Mutations in a minibinder against Marinoscillum DinB

The starting design is a helical minibinder of 75 residues with no reliably predicted position on its target, the putative damage-inducible protein DinB from Marinoscillum. All structures and effects on binding are computational predictions, not measurements.

Target: MNLREIIDQLNEVYDGEPWFGNSISTYLQEIEPELLSKHLGTGHSIGQIISHMIAWREYVIGKLTGLDLKIEVGGENDWESRQFEPADKTELYSKFKSTQKRLNSLLSEHTDELLGKTVPNHTITFEKLLCGIIQHDIYHLGQIYLLKSSK

Starting design: SEREEIKYELYMYVDVDLNPEQKERALAIIDRLPVRAARKFLIKLIVFLDDIDEGDTEAINAFLEAYEAYVEANQ

Co-folded model of the target and the binder:
């Protein structure tokens, strides 16, 4: 997969018409704000899942810009522990949208040569990382759909 | 520090929407506000930039001016 195809997939999942259903943007715009606190058992809430998706997008942006951003798996910068309230919806939506704008801006400055480069302080390539963030978004969007429909 | 985290988030979320002068003004506001207020300022800026037309320099400047006036009044 070349860089243009990766960018196209990133945008398709975010605000296009992905084959599997609603885009991220459509879902974030339409979700009832009261659902942000919804969770099953001791699991993460919808708001926490959205925050987690944003955090890993921040991680990818950090690697593209040379910032030494570290996420401690299971820690606060991986999963925010706070309770998300209805008023937090606009913050989450705007932050998510900003990460998409930032990713588009950064990736437009690169060529396919980026894809073969090793991610700083990692053993994986940028191709793996960028494909990975697309997969991560879809994975968690599926979890949010399930939570929204659950009782 | 938490203030440095707020500045990092400015770079992460709003940098592409601000010109260099506006960015310098936003950083100065973050430096002069108490940390809790600086975090609230950043969140409001992120939401504000999403709500206005792209490149609306006058709107962004008015937003920054309001916070600069608040900071000056509370010296």
């Amino acid at each position: 997969m070349n860089l243009r195809e990766i960018i196209d997939q990133l945008n398709e999942v975010y605000d296009g018409e992905p084959w599997f259903g609603n885009s991220i943007s459509t879902y974030l715009q339409e979700i009832e704000p009261e659902l942000l606190s919804k969770h099953l058992g001791t699991g993460h809430s919808i708001g926490q899942i959205i925050s987690h998706m944003i955090a890993w997008r921040e991680y990818v942006i950090g690697k593209l810009t040379g910032l030494d951003l570290k996420i401690e798996v299971g820690g606060e910068n991986d999963w925010e522990s706070r309770q998300f309230e209805p008023a937090d919806k606009t913050e989450l939506y705007s932050k998510f949208k900003s990460t998409q704008k930032r990713l588009n801006s950064l990736l437009s400055e690169h060529t396919d040569e980026l894809l073969g480069k090793t991610v700083p302080n990692h053993t994986i390539t940028f191709e793996k990382l960028l494909c990975g963030i697309i997969q991560h978004d879809i994975y968690h969007l599926g979890q949010i759909y399930l939570l929204k429909s659950s009782k | 520090s938490e203030r440095e985290e707020i500045k990092y988030e400015l770079y992460m979320y709003v940098d592409v929407d601000l010109n260099p002068e506006q960015k310098e003004r936003a950083l100065a506001i973050i430096d002069r506000l108490p940390v809790r207020a600086a975090r609230k300022f950043l969140i409001k800026l992120i939401v504000f930039l999403d709500d206005i037309d792209e490149g609306d320099t006058e709107a962004i400047n008015a937003f920054l001016e309001a916070y600069e006036a608040y900071v000056e009044a509370n010296q």

Each candidate is compared with its parent, the best design so far, and its mutations are retained only where stated. Mutated residues belong to the binder, and their contact partners to the target.

1. Y8Q and V16L change two residues in helix 1, neither with assignable contacts. The variant's predicted affinity is higher, and it becomes the parent. Leu16 lies against target Lys101, Arg102 and Ser105, while Gln8 grazes Leu69. The longer leucine may help seat the helix, although either mutation could be responsible.

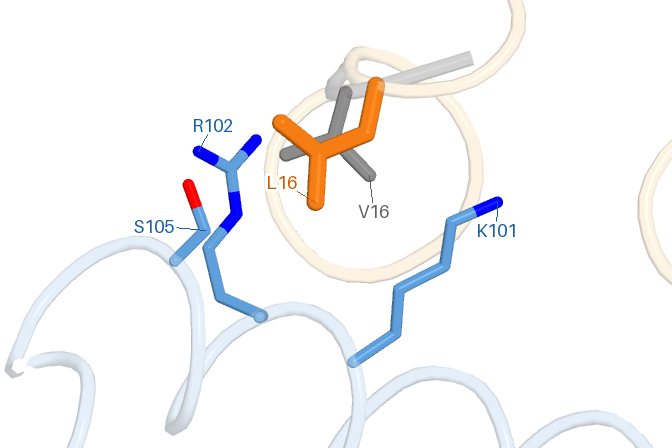
V16L beside target Lys101, Arg102 and Ser105, with the old side chain gray, the new one orange and target residues blue. Dashes in these pictures mark polar contacts in a single prediction; the text counts only contacts that most of the models share.

2. D15W replaces an aspartate salt-bridged to target Arg102, and V47D a helix 3 valine resting on Thr90. The pair is expected to weaken binding. The binder's placement becomes uncertain, plausibly because a charge pair is lost and a carboxylate arrives near target Glu91.

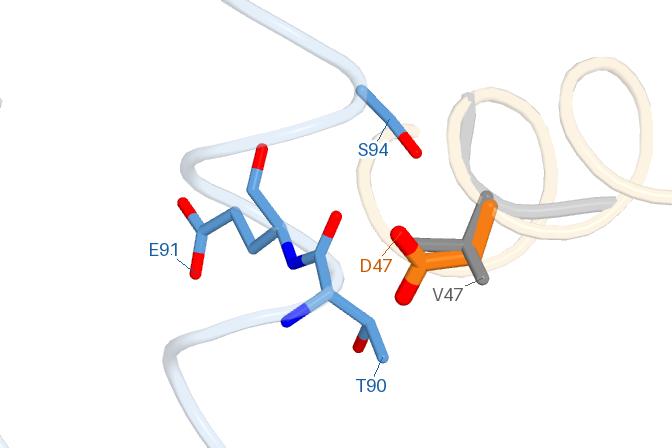
V47D overlaid on the parent's pose, near target Thr90, Glu91 and Ser94.

3. Y11W and L16R alter helix 1, where Tyr11 touches target Thr65, Leu67 and Arg102, and Leu16 meets Lys101, Arg102 and Ser105. Next to the parent, the variant is predicted to bind worse. No dependable pose emerges. Arginine may be repelled by this basic patch, and tryptophan may fit poorly.

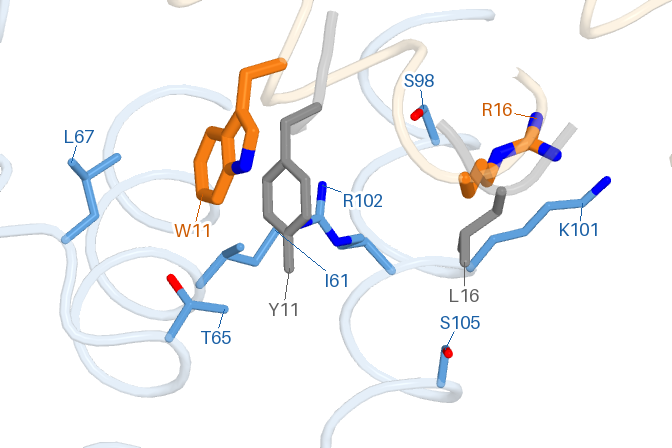
Y11W and L16R with target Thr65, Leu67, Lys101 and Arg102.

4. Y13Q replaces a helix 1 tyrosine that hydrogen-bonds to target Glu58 and lies against Lys95, Ser98 and Thr99; E54Q changes a loop residue skimming Lys101. With both, modelled association seems to deteriorate sharply. New contacts cannot be assigned, but loss of the well-packed ring is the likelier cause.

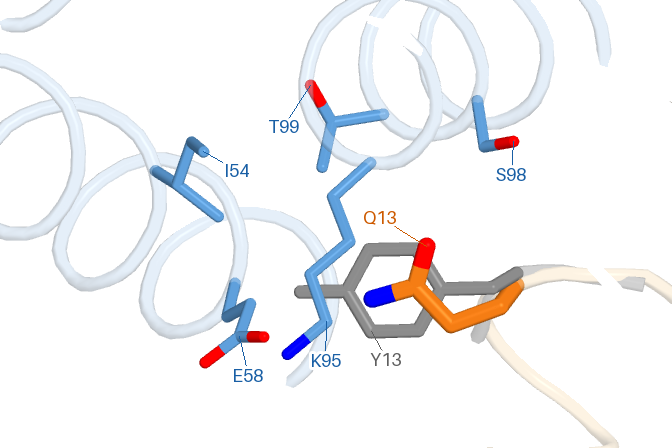
Y13Q overlaid on the parent's pose, near target Glu58, Lys95, Ser98 and Thr99.

5. Y13T, D15Q, D17Q and V47N replace the same tyrosine, the aspartates paired with target Arg102 and Lys101, and the valine on Thr90. Our model suggests that they greatly hinder recognition. The pose is unresolved, perhaps because threonine cannot match the ring's reach and neutral amides cannot form salt bridges.

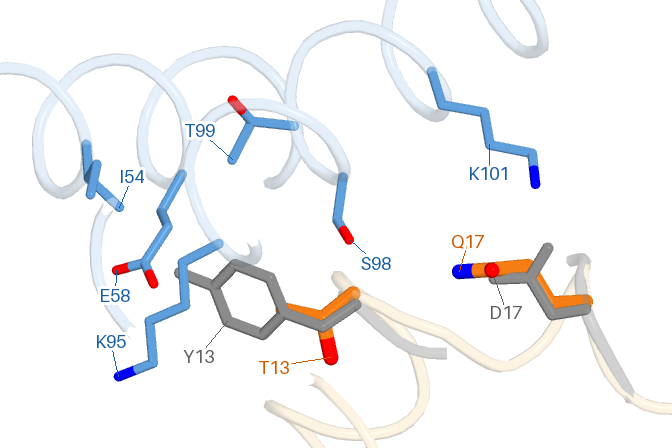
Y13T and D17Q overlaid on the parent's pose, near target Glu58, Ser98 and Lys101.

6. M12R, L16F, I43Q and E54D affect Met12 on target Glu58 and Ile61, Leu16 on the basic patch, Ile43 on Glu91, and Glu54 near Lys101. Predicted affinity is severely compromised. No clear placement remains. Trading hydrophobic side chains for polar ones may cost packing, but the effects cannot be separated.

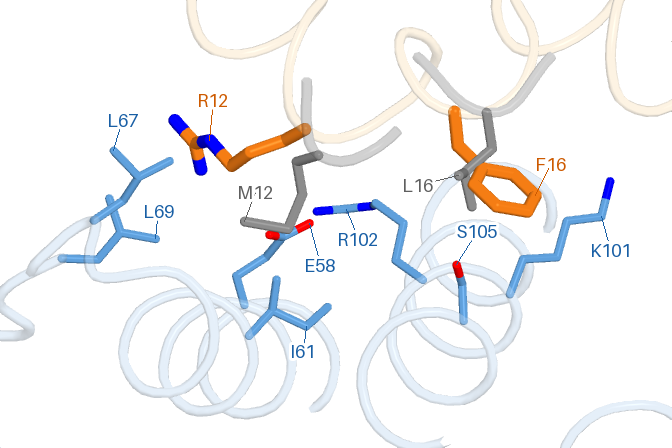
M12R and L16F with target Glu58, Ile61, Lys101 and Arg102.

7. Y11D replaces the ring touching target Thr65, Leu67 and Arg102, and I46W enlarges a helix 3 residue set against Ser94 and Lys95. The variant's predicted affinity is much lower. Its pose is uncertain; tryptophan probably crowds the target helix, while aspartate offers little nonpolar surface.

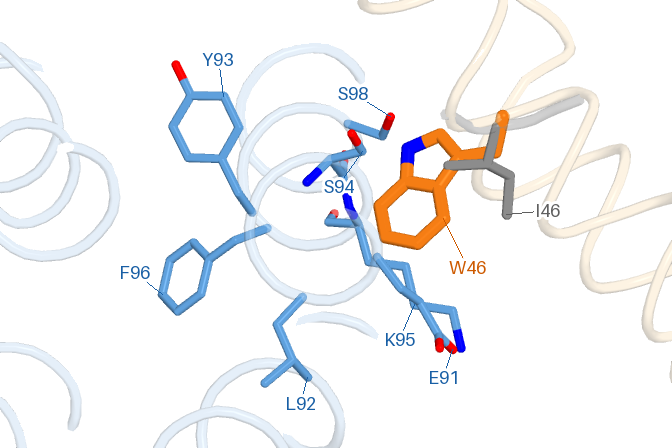
I46W overlaid on the parent's pose, near target Ser94 and Lys95.

8. D15G removes the side chain paired with target Arg102, and D50N neutralizes a helix 3 aspartate that hydrogen-bonds to Ser94 and pairs with Lys97. The expectation is that binding weakens. The binder has no settled position, suggesting that one or both salt bridges matter, though glycine may also loosen helix 1.

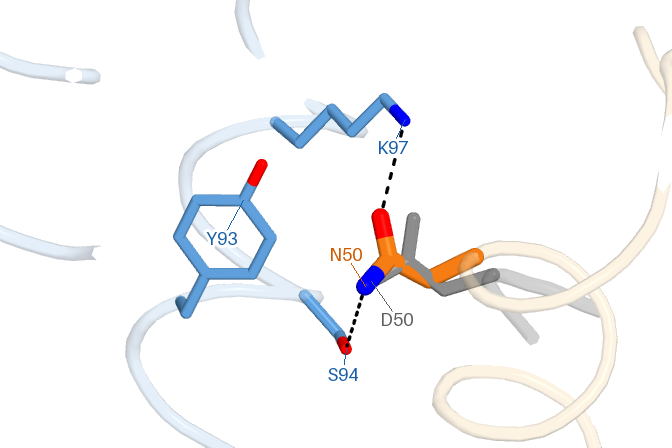
D50N with target Tyr93, Ser94 and Lys97.

9. M12I, I43S, I46V and Y67H change Met12 on target Glu58 and Ile61, Ile43 on Glu91, Ile46 on Ser94 and Lys95, and a helix 4 tyrosine without lasting contacts. Next to the parent, this candidate is predicted to bind better, and all four mutations are retained. Ile12 additionally reaches target Leu67 and Leu69 and gains a backbone hydrogen bond to Arg102. Ser43 hydrogen-bonds to Glu91, Val46 preserves the earlier contacts, and His67 stays unengaged. Fuller hydrophobic packing and the new hydrogen bonds may share the credit.

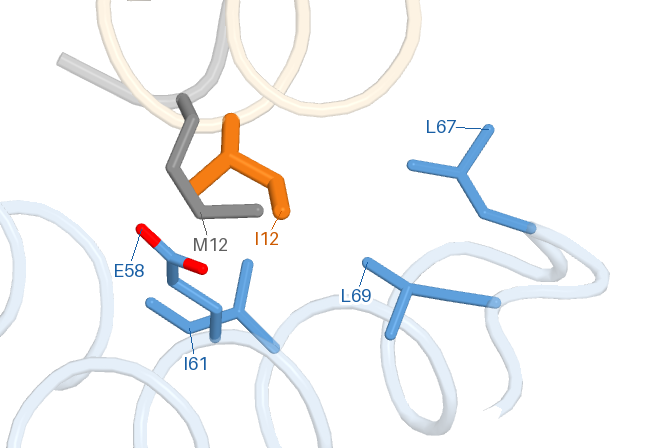
M12I with target Glu58, Ile61, Leu67 and Leu69.

10. I12F enlarges the residue nestled against target Ile61, Leu67 and Leu69, and D15E lengthens the partner of Arg102. With both, computed association seems to deteriorate greatly. No reliable pose is found. Hydrophobicity and charge are conserved, so shape or reach is probably at fault.

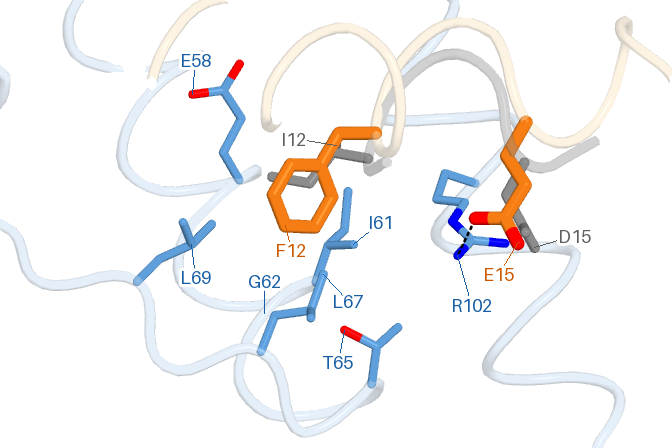
I12F and D15E with target Ile61, Leu67, Leu69 and Arg102.

11. E9K reverses a helix 1 charge close to target Glu58, and A66E changes a helix 4 residue without persistent contacts. Our model suggests that the pair greatly enhances recognition, and this candidate becomes the parent. Lys9 forms a salt bridge with Glu58, and binder Ser43 gains a hydrogen bond to target Lys95. Since Glu66 remains unengaged, turning repulsion into attraction at position 9 is the likely explanation.

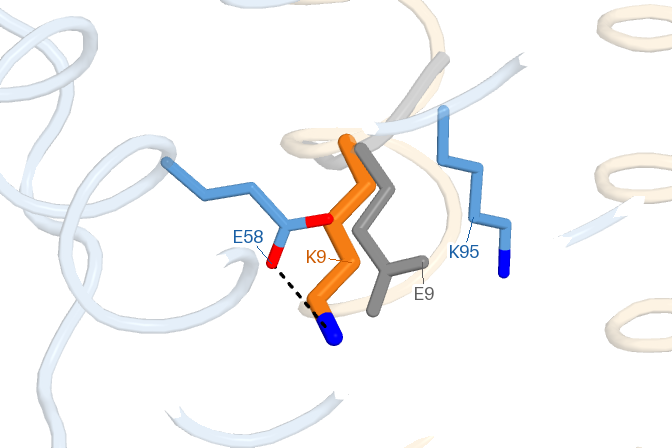
E9K with target Glu58 and Lys95.

12. I12F, D15E, V46M and D50V alter residues touching target Ile61, Arg102, Lys95 and Lys97, respectively. Predicted affinity is heavily compromised, and the pose is undefined. The first two mutations fared similarly in candidate 10, so little can be inferred about the others.

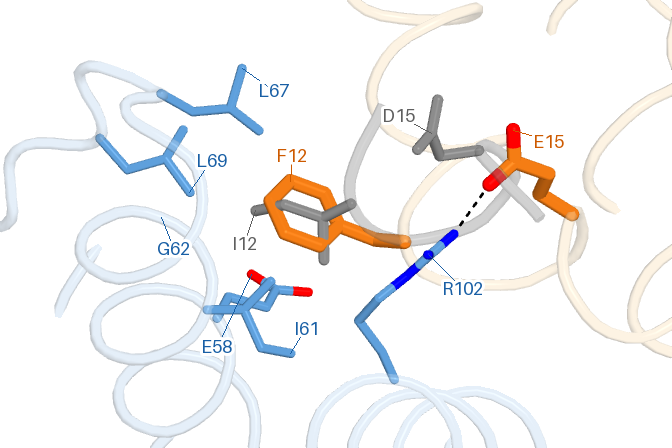
I12F and D15E with target Glu58, Ile61, Leu67 and Arg102.

13. E5W replaces a helix 1 glutamate brushing target Leu69 and Asn77, and D50L the aspartate bonded to Ser94 and Lys97. The variant's computed affinity is much lower. Both new side chains pack against those same partners, but Leu50 forms neither hydrogen bond nor salt bridge, and binder Tyr11 loses its backbone bond to target Arg102. Nonpolar contact apparently cannot compensate.

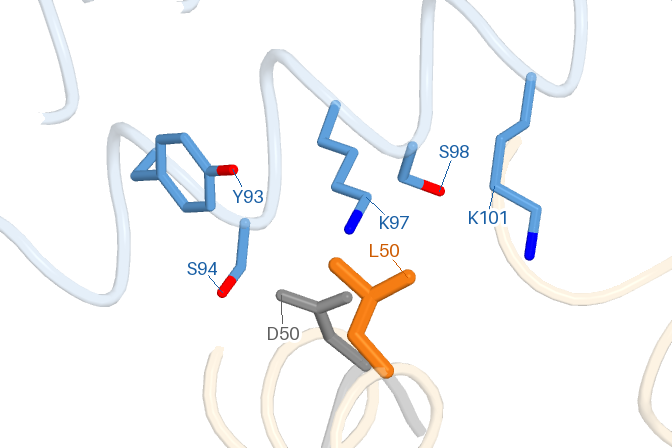
D50L with target Ser94 and Lys97.

14. K9E, S43I, V46I and V47I change the partner of target Glu58, the serine bonded to Glu91 and Lys95, and two valines along the same target helix. Binding is expected to weaken substantially. The isoleucines maintain packing, but the serine's hydrogen bonds disappear and Glu9 again faces a like charge. This supports a role for polar complementarity in the earlier gains.

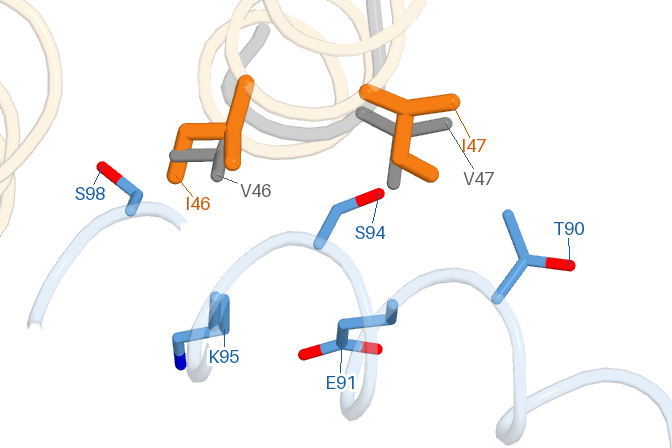
V46I and V47I with target Thr90, Glu91, Ser94 and Lys95.

15. Y11Q changes a residue whose backbone bonds to target Arg102, and V47L one resting on Thr90 and Glu91. Next to the parent, the variant is predicted to bind worse. Gln11 touches Leu67 and Leu47 keeps both partners. The missing backbone bond may contribute, but the contacts offer no fuller explanation.

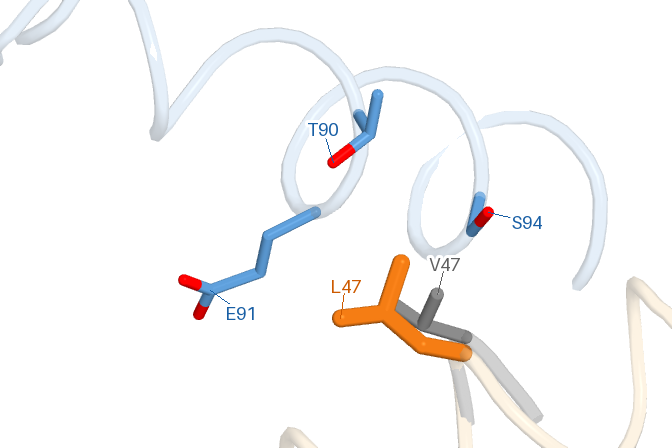
V47L with target Thr90, Glu91 and Ser94.

16. I12K replaces the isoleucine on target Glu58, Ile61 and Leu67, and V46M the valine on Ser94 and Lys95. With both, modelled association seems to deteriorate markedly. Placement is uncertain. Despite the nearby glutamate, burying lysine against hydrophobic residues is probably costly, and methionine may be too long.

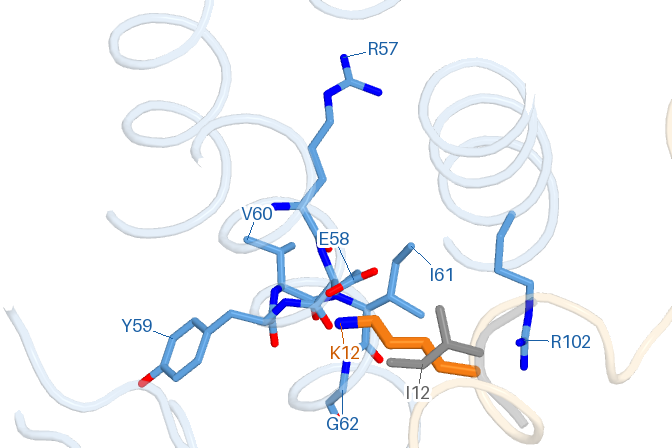
I12K overlaid on the parent's pose, near target Glu58, Ile61 and Arg102.

17. L16S shortens the leucine on target Arg102 and Ser105, and D50W replaces the partner of Ser94 and Lys97. Our model suggests that they hinder recognition. Ser16 makes no lasting contact, while Trp50 hydrogen-bonds to Ser98 and the Ser94 backbone. These bonds seem insufficient to offset the lost salt bridge and leucine packing.

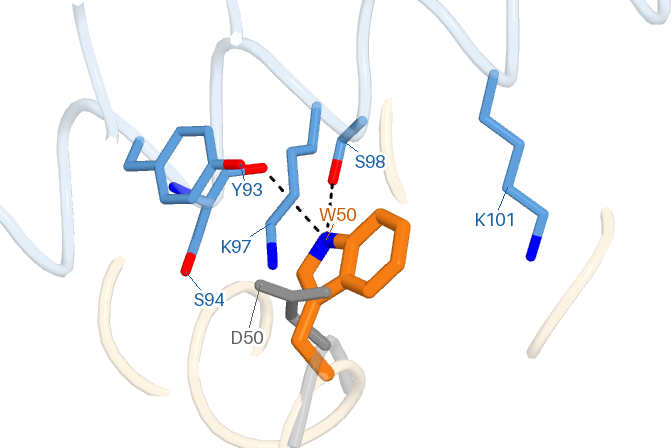
D50W with target Ser94, Lys97 and Ser98.

18. K9R and I12K change the lysine paired with target Glu58 and the isoleucine against Ile61 and Leu67. Predicted affinity is severely compromised, with no trustworthy pose. Arginine preserves the charge, so suspicion falls on Lys12, shared with candidate 16.

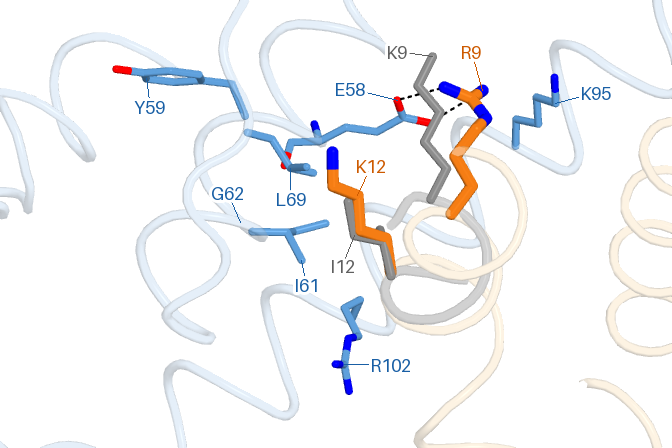
K9R and I12K with target Glu58, Ile61 and Leu69.

19. I12W and Y13H replace that isoleucine and the tyrosine spanning target Glu58, Lys95, Ser98 and Thr99. The variant's predicted affinity is much lower. Trp12 spreads onto Gly62, Asp68 and Leu69, while His13 bonds to Glu58 and Ser98 but misses Thr99. Binder Gln8 and Tyr11 lose their hydrogen bonds to target Asp68 and Arg102, suggesting that the added bulk shifts helix 1.

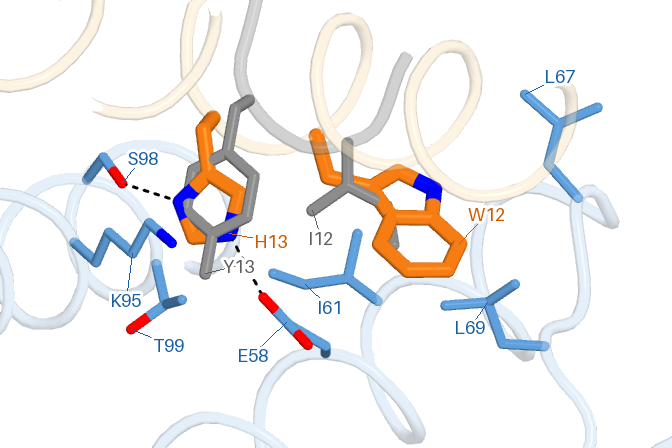
I12W and Y13H with target Glu58, Ile61, Leu67 and Ser98.

Candidate 11 is the best overall and is predicted to bind far better than the starting design, with a confidently modelled interface. It carries Y8Q, E9K, M12I, V16L, I43S, I46V, A66E and Y67H.

Final design: SEREEIKQKLYIYVDLDLNPEQKERALAIIDRLPVRAARKFLSKLVVFLDDIDEGDTEAINAFLEEHEAYVEANQ

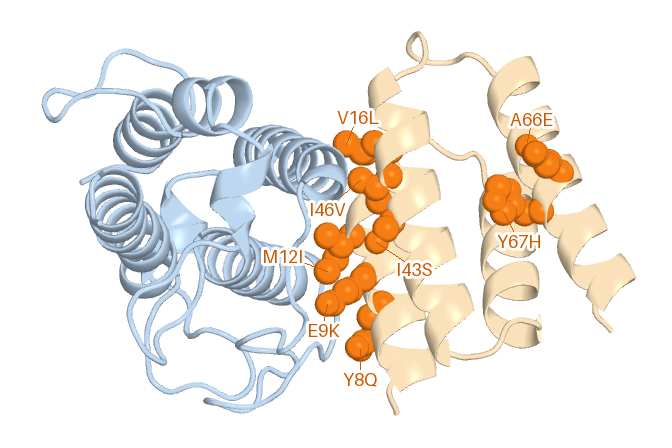
The final complex, with the target pale blue, the binder pale orange and side chains that differ from the start as orange spheres.

The predictions favor an interface built from binder helices 1 and 3, although no mutation is tested alone. In helix 1, they favor a positive charge at position 9 facing target Glu58, isoleucine at 12 against Ile61 and Leu67, and tyrosine at 13 reaching Glu58 and Thr99. Aspartate at 15 and leucine at 16 suit target Arg102, with binder Gln8 and Tyr11 adding hydrogen bonds. In helix 3, they favor serine at 43 for target Glu91 and Lys95, compact valines at 46 and 47, and aspartate at 50 for Ser94 and Lys97. They disfavor an acid at 9, positive or aromatic side chains at 12, bulk at 46, loss of the tyrosine at 13, and trading salt bridges for hydrophobic surface.